# Refining a minibinder against a tetratricopeptide repeat protein

The binder covered a largely helical surface of a tetratricopeptide repeat protein from a Planctomycetales bacterium, where exposed hydrophobic side chains lie among arginines and lysines. The starting design, a 94-residue minibinder, laid its third strand along this surface. Every structure and binding effect described here was computed, not measured.

Target sequence: MNIFNWLKSRFSRRGNLLSLYRRGLARAKKHDHQGAIDDYSVAIDVPDAPVDVKAMALFNRALVHLASGDFTRGVDDLHTVLAMNEAPATVKKMARQKLAKRESRLRKANV

Starting binder sequence: SDDEELEGKVQIFKSGNRVYVVYDYDEFTYIEPLEAEEDNPSIEVIIELVKDLIEELEEEAEEEGDEFLEIIVELLKERLEKIENGKEVVFDLN

This is the structural model for those sequences.
Amino acid sequence: MNIFNWLKSRFSRRGNLLSLYRRGLARAKKHDHQGAIDDYSVAIDVPDAPVDVKAMALFNRALVHLASGDFTRGVDDLHTVLAMNEAPATVKKMARQKLAKRESRLRKANV
Amino acid sequence: SDDEELEGKVQIFKSGNRVYVVYDYDEFTYIEPLEAEEDNPSIEVIIELVKDLIEELEEEAEEEGDEFLEIIVELLKERLEKIENGKEVVFDLN
Repeated sequence: MNIFNWLKSRFSRRGNLLSLYRRGLARAKKHDHQGAIDDYSVAIDVPDAPVDVKAMALFNRALVHLASGDFTRGVDDLHTVLAMNEAPATVKKMARQKLAKRESRLRKANV
Repeated sequence: SDDEELEGKVQIFKSGNRVYVVYDYDEFTYIEPLEAEEDNPSIEVIIELVKDLIEELEEEAEEEGDEFLEIIVELLKERLEKIENGKEVVFDLN
């Protein structure tokens, strides 16, 4: 085992941001929408955040916004994910699916 | 009804040198990226990565009393057992 790689992983920005992202997920699960948004937003706003962490946080922030009825912010976050050239294909696929689902709901008359 | 927030399936996808553990549950999606040393990791490497994740999540679930992580751990163990027995495969999202 390379001790420098172990130390780097333990103190990496990526690892810290993943931990914050996971807390956001736990808060979203408990319906603490603002807490989840706050955690995701910190991960999104860190300069030079790893692209995959940023994309995942944006995607899940979008879901919380949609669940909260803030459709504008939710859709904007999904489009931001799709605009990220280096974002993981898995995350972009899910973003497209959620956008398609939202568009379908908009075409139906809302009461 | 969604009284049982434990329903859902864990899926494992690979793309490049990353392995994604995904649990899609209605209003949120758990996505955990695992990093392999090389692109297109073998099934044996993916199994090791998932086992490492399970250990990490078990420790965190116990320390925090996090029922959500306990659910993911249980689903991952079930999925991994099927993969090890050749009954299921890892999805390639390319």

Each round mutated the best binder so far, called the working design, and was compared with it.

## Round 1: Y20F/F91Y

Binder Tyr20, in the second strand, rested on target Pro88, while loop residue Phe91 had no steady partner. The double mutant was a poorer predicted binder and was dropped. It could not be placed reliably on the target, and the effects of removing one hydroxyl and adding another could not be separated.

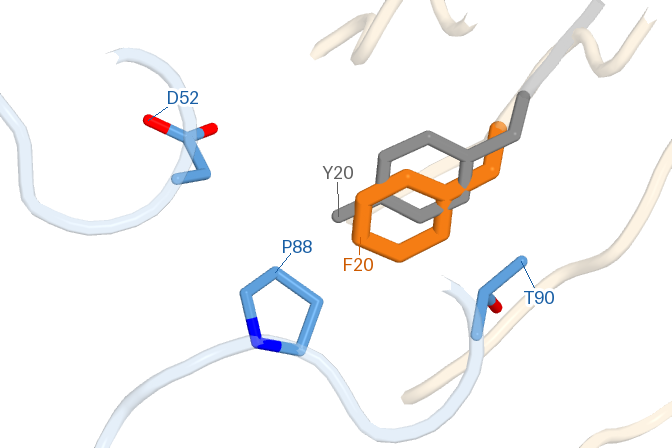
Y20F near target Asp52, Pro88 and Thr90, with the old side chain gray, the new one orange and target residues blue. Only one of the repeated predictions is pictured each time, with dashes for its possible hydrogen bonds; the discussion ignores those that don't recur across predictions.

## Round 2: F28I

In the binder's third strand, Phe28 lay against target Ala28 and Lys29. Isoleucine scored below it, so phenylalanine stayed. The mutant's placement was uncertain, but a shorter side chain that branches near the backbone may have fitted this spot poorly.

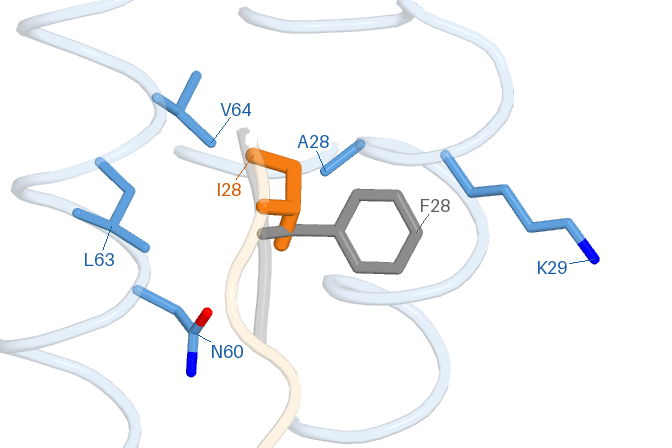
F28I with target Ala28, Lys29, Leu63 and Val64.

## Round 3: R18P/E27R

Binder Arg18 formed a salt bridge with target Asp52 but sat near the like-charged target Arg14, and binder Glu27 touched target Ala67. The pair was computed to be highly unfavorable and was discarded. No dependable binding mode emerged. Proline may have disrupted the second strand, or the new arginine may have suited this basic surface badly.

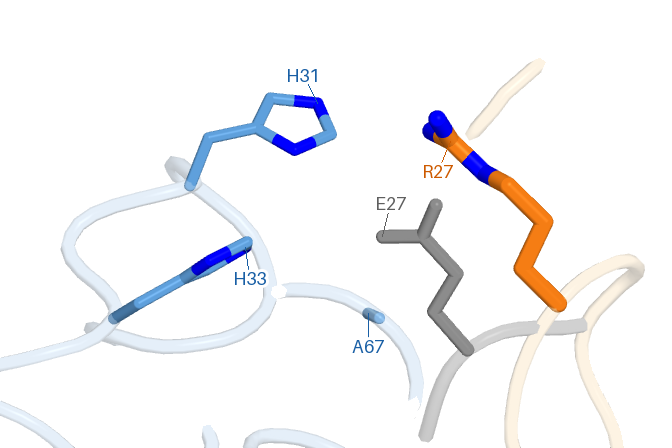
E27R, overlaid on the earlier pose, near target His31, His33 and Ala67.

## Round 4: L93H

Leu93, in the binder's terminal loop, leaned on target Thr90. Histidine left predicted binding about the same and was not adopted. It contacted target Lys93 instead, while binder Phe28 picked up target Leu25, apparently an even exchange.

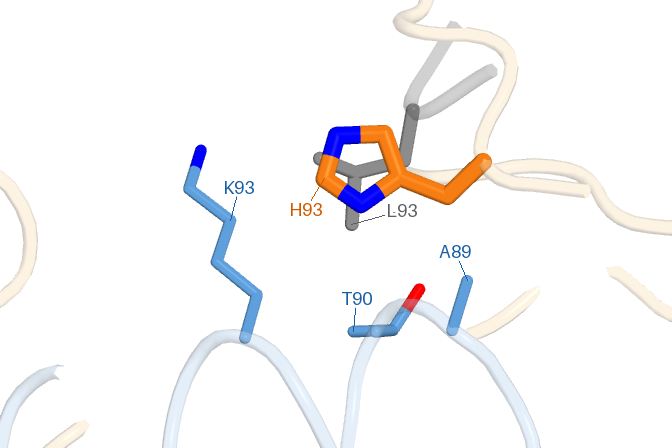
L93H beside target Ala89, Thr90 and Lys93.

## Round 5: E35R

Binder loop residue Glu35 had no consistent target contact. The arginine variant was predicted to bind more weakly and was set aside. Its pose was unresolved, though repulsion from nearby target Arg14 is a plausible cause.

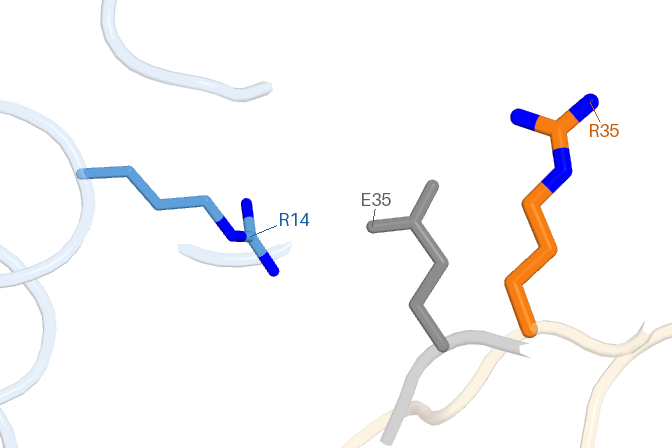
E35R and target Arg14.

## Round 6: Y30I/D66M

Tyr30, in the binder's third strand, covered target Leu25, and loop residue Asp66 grazed target Ala26. This variant scored below the working design and went no further. With no trustworthy pose, the loss of either the aromatic ring or the negative charge could have been responsible.

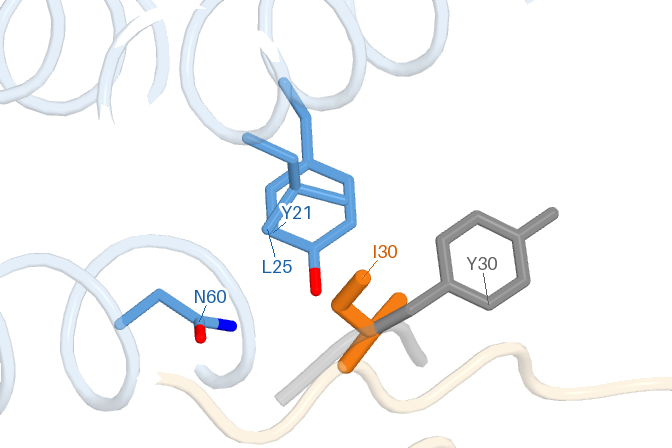
Y30I among target Tyr21, Leu25 and Asn60.

## Round 7: P33K/F68N

Binder Pro33, in the third strand, sat on target Met56, and Phe68, in the third helix, met target Lys29. Together the mutations were computed to be unfavorable, and neither was kept. The complex was poorly defined. A long, charged lysine may have been a bad substitute for a compact ring on a hydrophobic patch, although it was not tested alone.

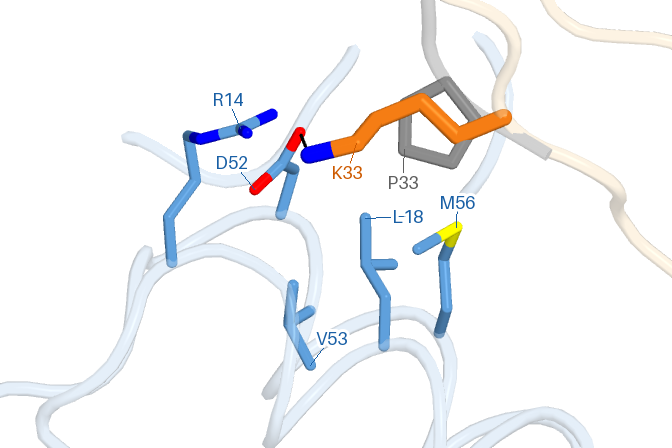
P33K near target Arg14, Leu18, Asp52 and Met56.

## Round 8: E60Q/F68L

Glu60, in the binder's second helix, paired with target Arg22, while Phe68 still touched target Lys29. Predicted binding hardly moved, so the working design stood. Gln60 lost the salt bridge, Leu68 preserved the contact, and binder Asp66 formed a new salt bridge with target Lys29, perhaps in compensation.

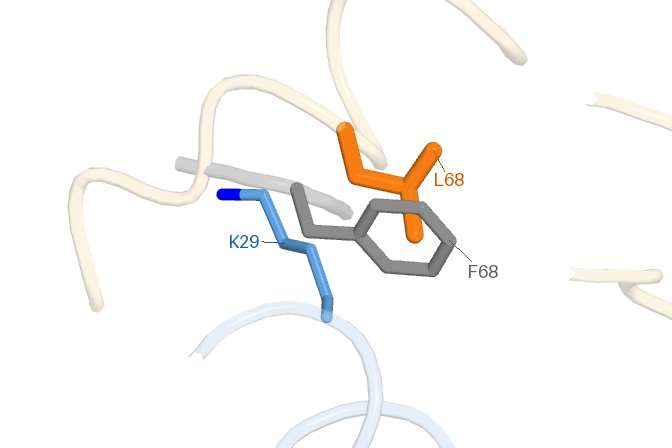
F68L next to target Lys29.

## Round 9: F28M/E38S

Binder Phe28 contacted target Ala28 and Lys29, whereas loop residue Glu38 had no regular partner. The result was a better predicted binder and became the working design.

The pose shifted, and Met28 settled against target Leu63 and Val64, while Ser38 remained unengaged. Binder Tyr20 left target Pro88 for Asp52 and Met56, and binder Tyr23 hydrogen-bonded to target Lys29. Binder Thr29 lost its backbone hydrogen bond to target Asn60. Flexible, unbranched methionine may have reached a hydrophobic patch that isoleucine could not, but a contribution from E38S cannot be excluded.

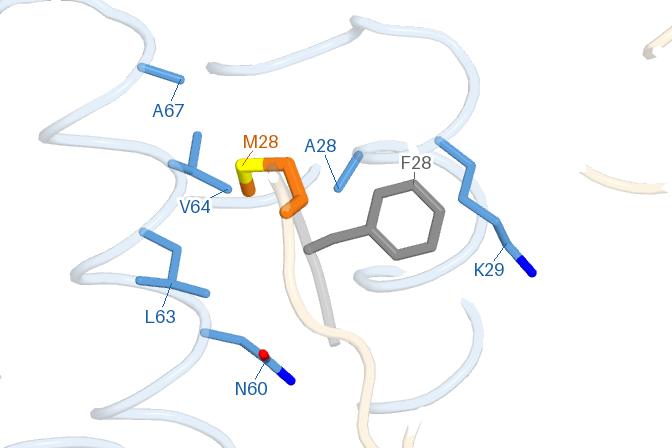
F28M with target Ala28, Lys29, Leu63 and Val64.

## Round 10: F13L/P33G

Phe13, in the binder's first strand, rested on target Thr90, and Pro33 now nestled among target Leu18, Tyr21, Arg22 and Met56. The mutant was predicted to bind far more weakly and was rejected. It had no convincing pose. Both mutations removed packing surface, and glycine may also have loosened the strand.

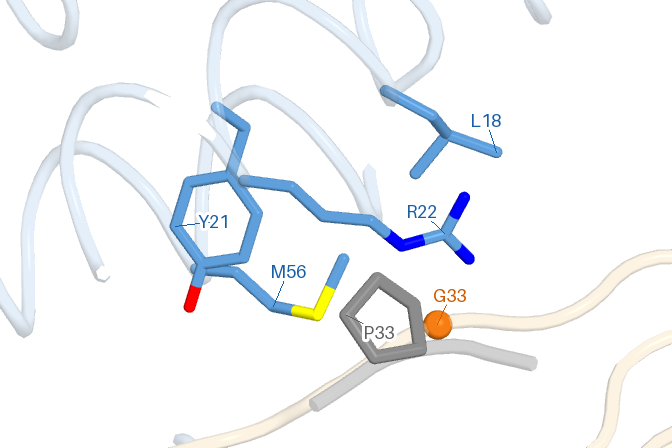
P33G amid target Leu18, Tyr21, Arg22 and Met56.

## Round 11: E27N/E56N

Binder Glu27, in a loop, and Glu56, in the second helix, formed salt bridges with target Arg105 and Arg22, respectively. The variant scored level with the working design and was not retained. In a shifted pose, Asn27 hydrogen-bonded to target His33 and touched Ala67, while Asn56 only brushed the target's N-terminal region. New interactions, including one between binder Asp66 and target Lys29, may have offset the lost bridges.

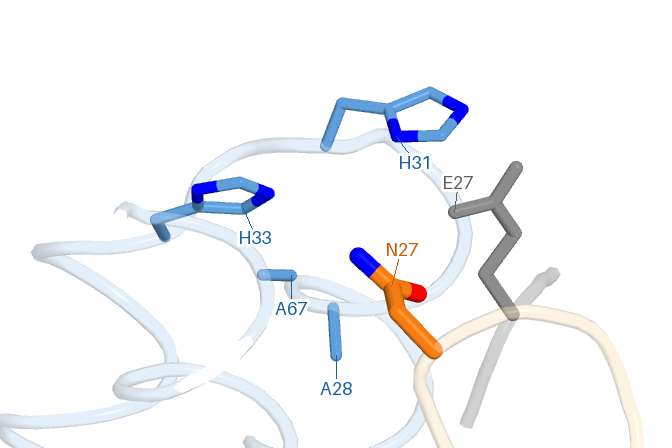
E27N near target His31, His33 and Ala67, with the old binder overlaid on the new pose.

## Round 12: Y20F

Binder Tyr20 now hydrogen-bonded to target Asp52 and lay on Met56. Removing its hydroxyl was computed to be neutral, and tyrosine stayed. Phe20 packed against both target residues, suggesting that the ring mattered more than the hydrogen bond in this pose.

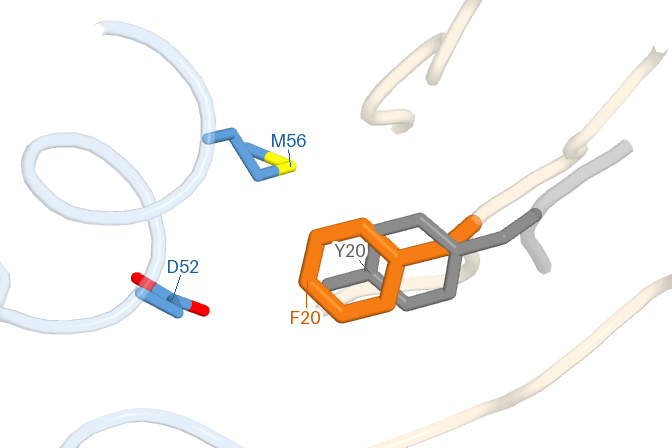
Y20F against target Asp52 and Met56.

## Round 13: L93E

Binder Leu93 touched target Pro88 and Thr90 and made backbone hydrogen bonds with the latter. With glutamate, the design was predicted to bind more tightly, and the mutation was carried forward. Glu93 had no stable contact, however. Binder Val22 gained target Met94, but other contacts disappeared, so the interface did not clearly explain the gain. Added negative charge may have complemented the basic target.

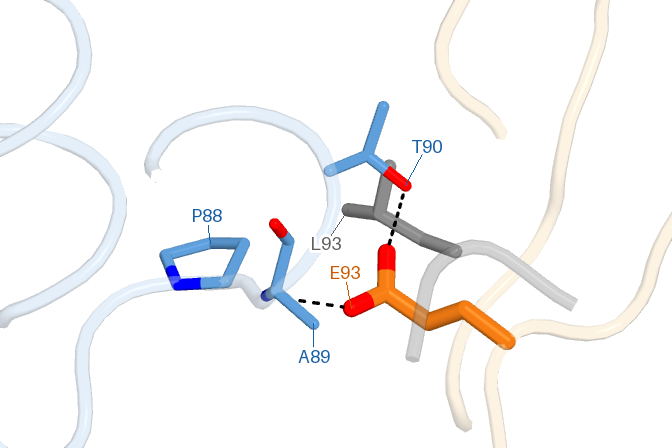
L93E near target Pro88, Ala89 and Thr90, with the old binder overlaid on the new pose.

## Round 14: F13N/Y30E

Binder Phe13 lay on target Thr90, and Tyr30 only skimmed target Leu25. The double mutant scored far below the working design and was abandoned. Yet Asn13 hydrogen-bonded to Thr90, and Glu30 contacted Leu25 and formed a salt bridge with target Lys29. These contacts did not account for the drop. Losing two aromatic rings may have weakened the binder's own packing.

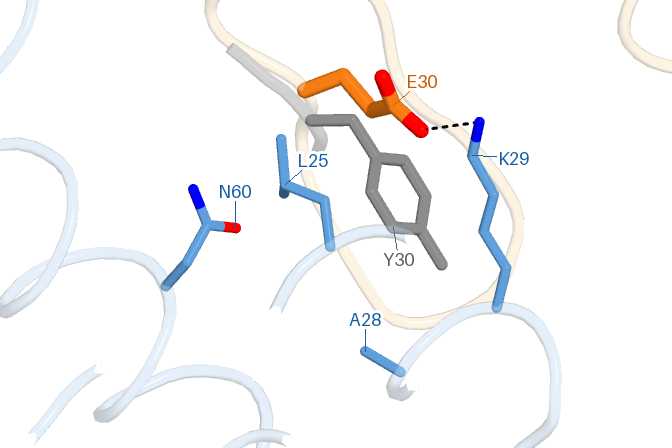
Y30E with target Leu25, Ala28 and Lys29.

## Round 15: E64Y/E93I

Neither Glu64, in the binder's second helix, nor Glu93 had a lasting target contact. Replacing both gave a much poorer predicted binder, so the glutamates remained. Ile93 touched target Thr90 and Tyr64 found no partner. As the pose moved, binder Phe13, Tyr20 and Pro33 lost contacts with target Thr90, Asp52 and Leu18, respectively. Removing two negative charges may also have hurt.

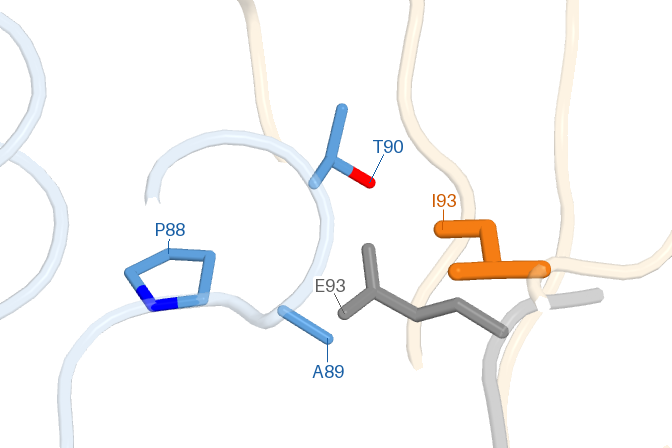
E93I beside target Pro88, Ala89 and Thr90.

## Round 16: F68D

By now, binder Phe68 no longer engaged the target steadily. Aspartate was computed to be highly favorable and entered the working design. Asp68 made no steady contact either, but the pose shifted. Binder Ser15, Asp26 and Met28 gained target Pro88, His31 and Val64, respectively, while binder Arg18 lost its salt bridge with target Asp52. The benefit was probably indirect, arising from charge or from how the binder sat.

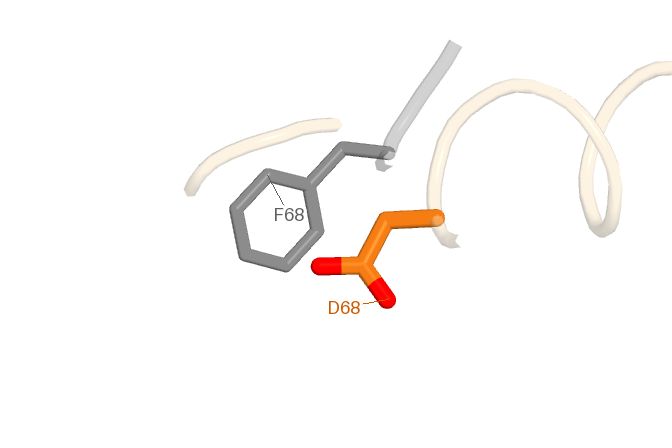
F68D, with no target residue close enough to be drawn.

## Round 17: F91Y

Binder Phe91 made only glancing contact with target Thr90. Tyrosine scored about the same and was not taken up. It touched Thr90 just as lightly, so the hydroxyl apparently added little.

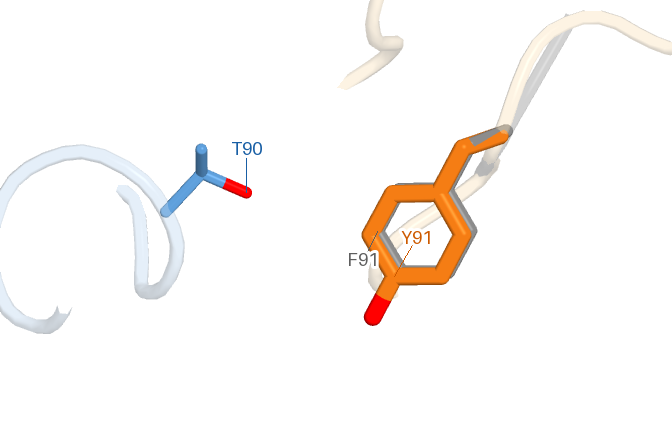
F91Y near target Thr90.

## What this target wants from a binder

The best design combined F28M/E38S/F68D/L93E. It was a far better predicted binder than the starting design, with a confidently modelled interface.

Final binder sequence: SDDEELEGKVQIFKSGNRVYVVYDYDEMTYIEPLEAESDNPSIEVIIELVKDLIEELEEEAEEEGDEDLEIIVELLKERLEKIENGKEVVFDEN

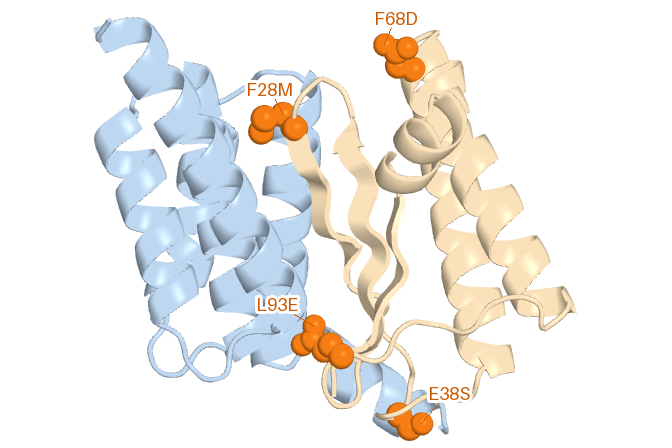
The final complex, with the target pale blue, the binder pale orange and side chains that differ from the start as orange spheres.

The predictions favor a largely hydrophobic third strand at the center of the interface. Binder position 28 suited a flexible methionine against target Leu63 and Val64, Tyr30 covered target Leu25 and Lys29, and Pro33 fitted among target Leu18, Tyr21, Arg22 and Met56. Binder Ile31 lay on target Met56, Phe59, Val91 and Met94, and Thr29 hydrogen-bonded to target Asn60 and Lys98, though neither was mutated. Alongside this strand, the models favor aromatic rings at binder positions 13 and 20.

Around that center, they favor acidic side chains. In the final model, binder Glu32, Glu35 and Glu60 paired with target Arg22, Arg14 and Lys29, respectively, and Glu93 hydrogen-bonded to target Ala89 and Thr90. Aspartate at binder position 68 helped without direct contact.

The predictions argue against isoleucine at binder position 28 and arginine at 35. Less certainly, because those mutations came in pairs, they also discourage replacing binder Phe13, Tyr30 or Pro33, or putting proline at position 18.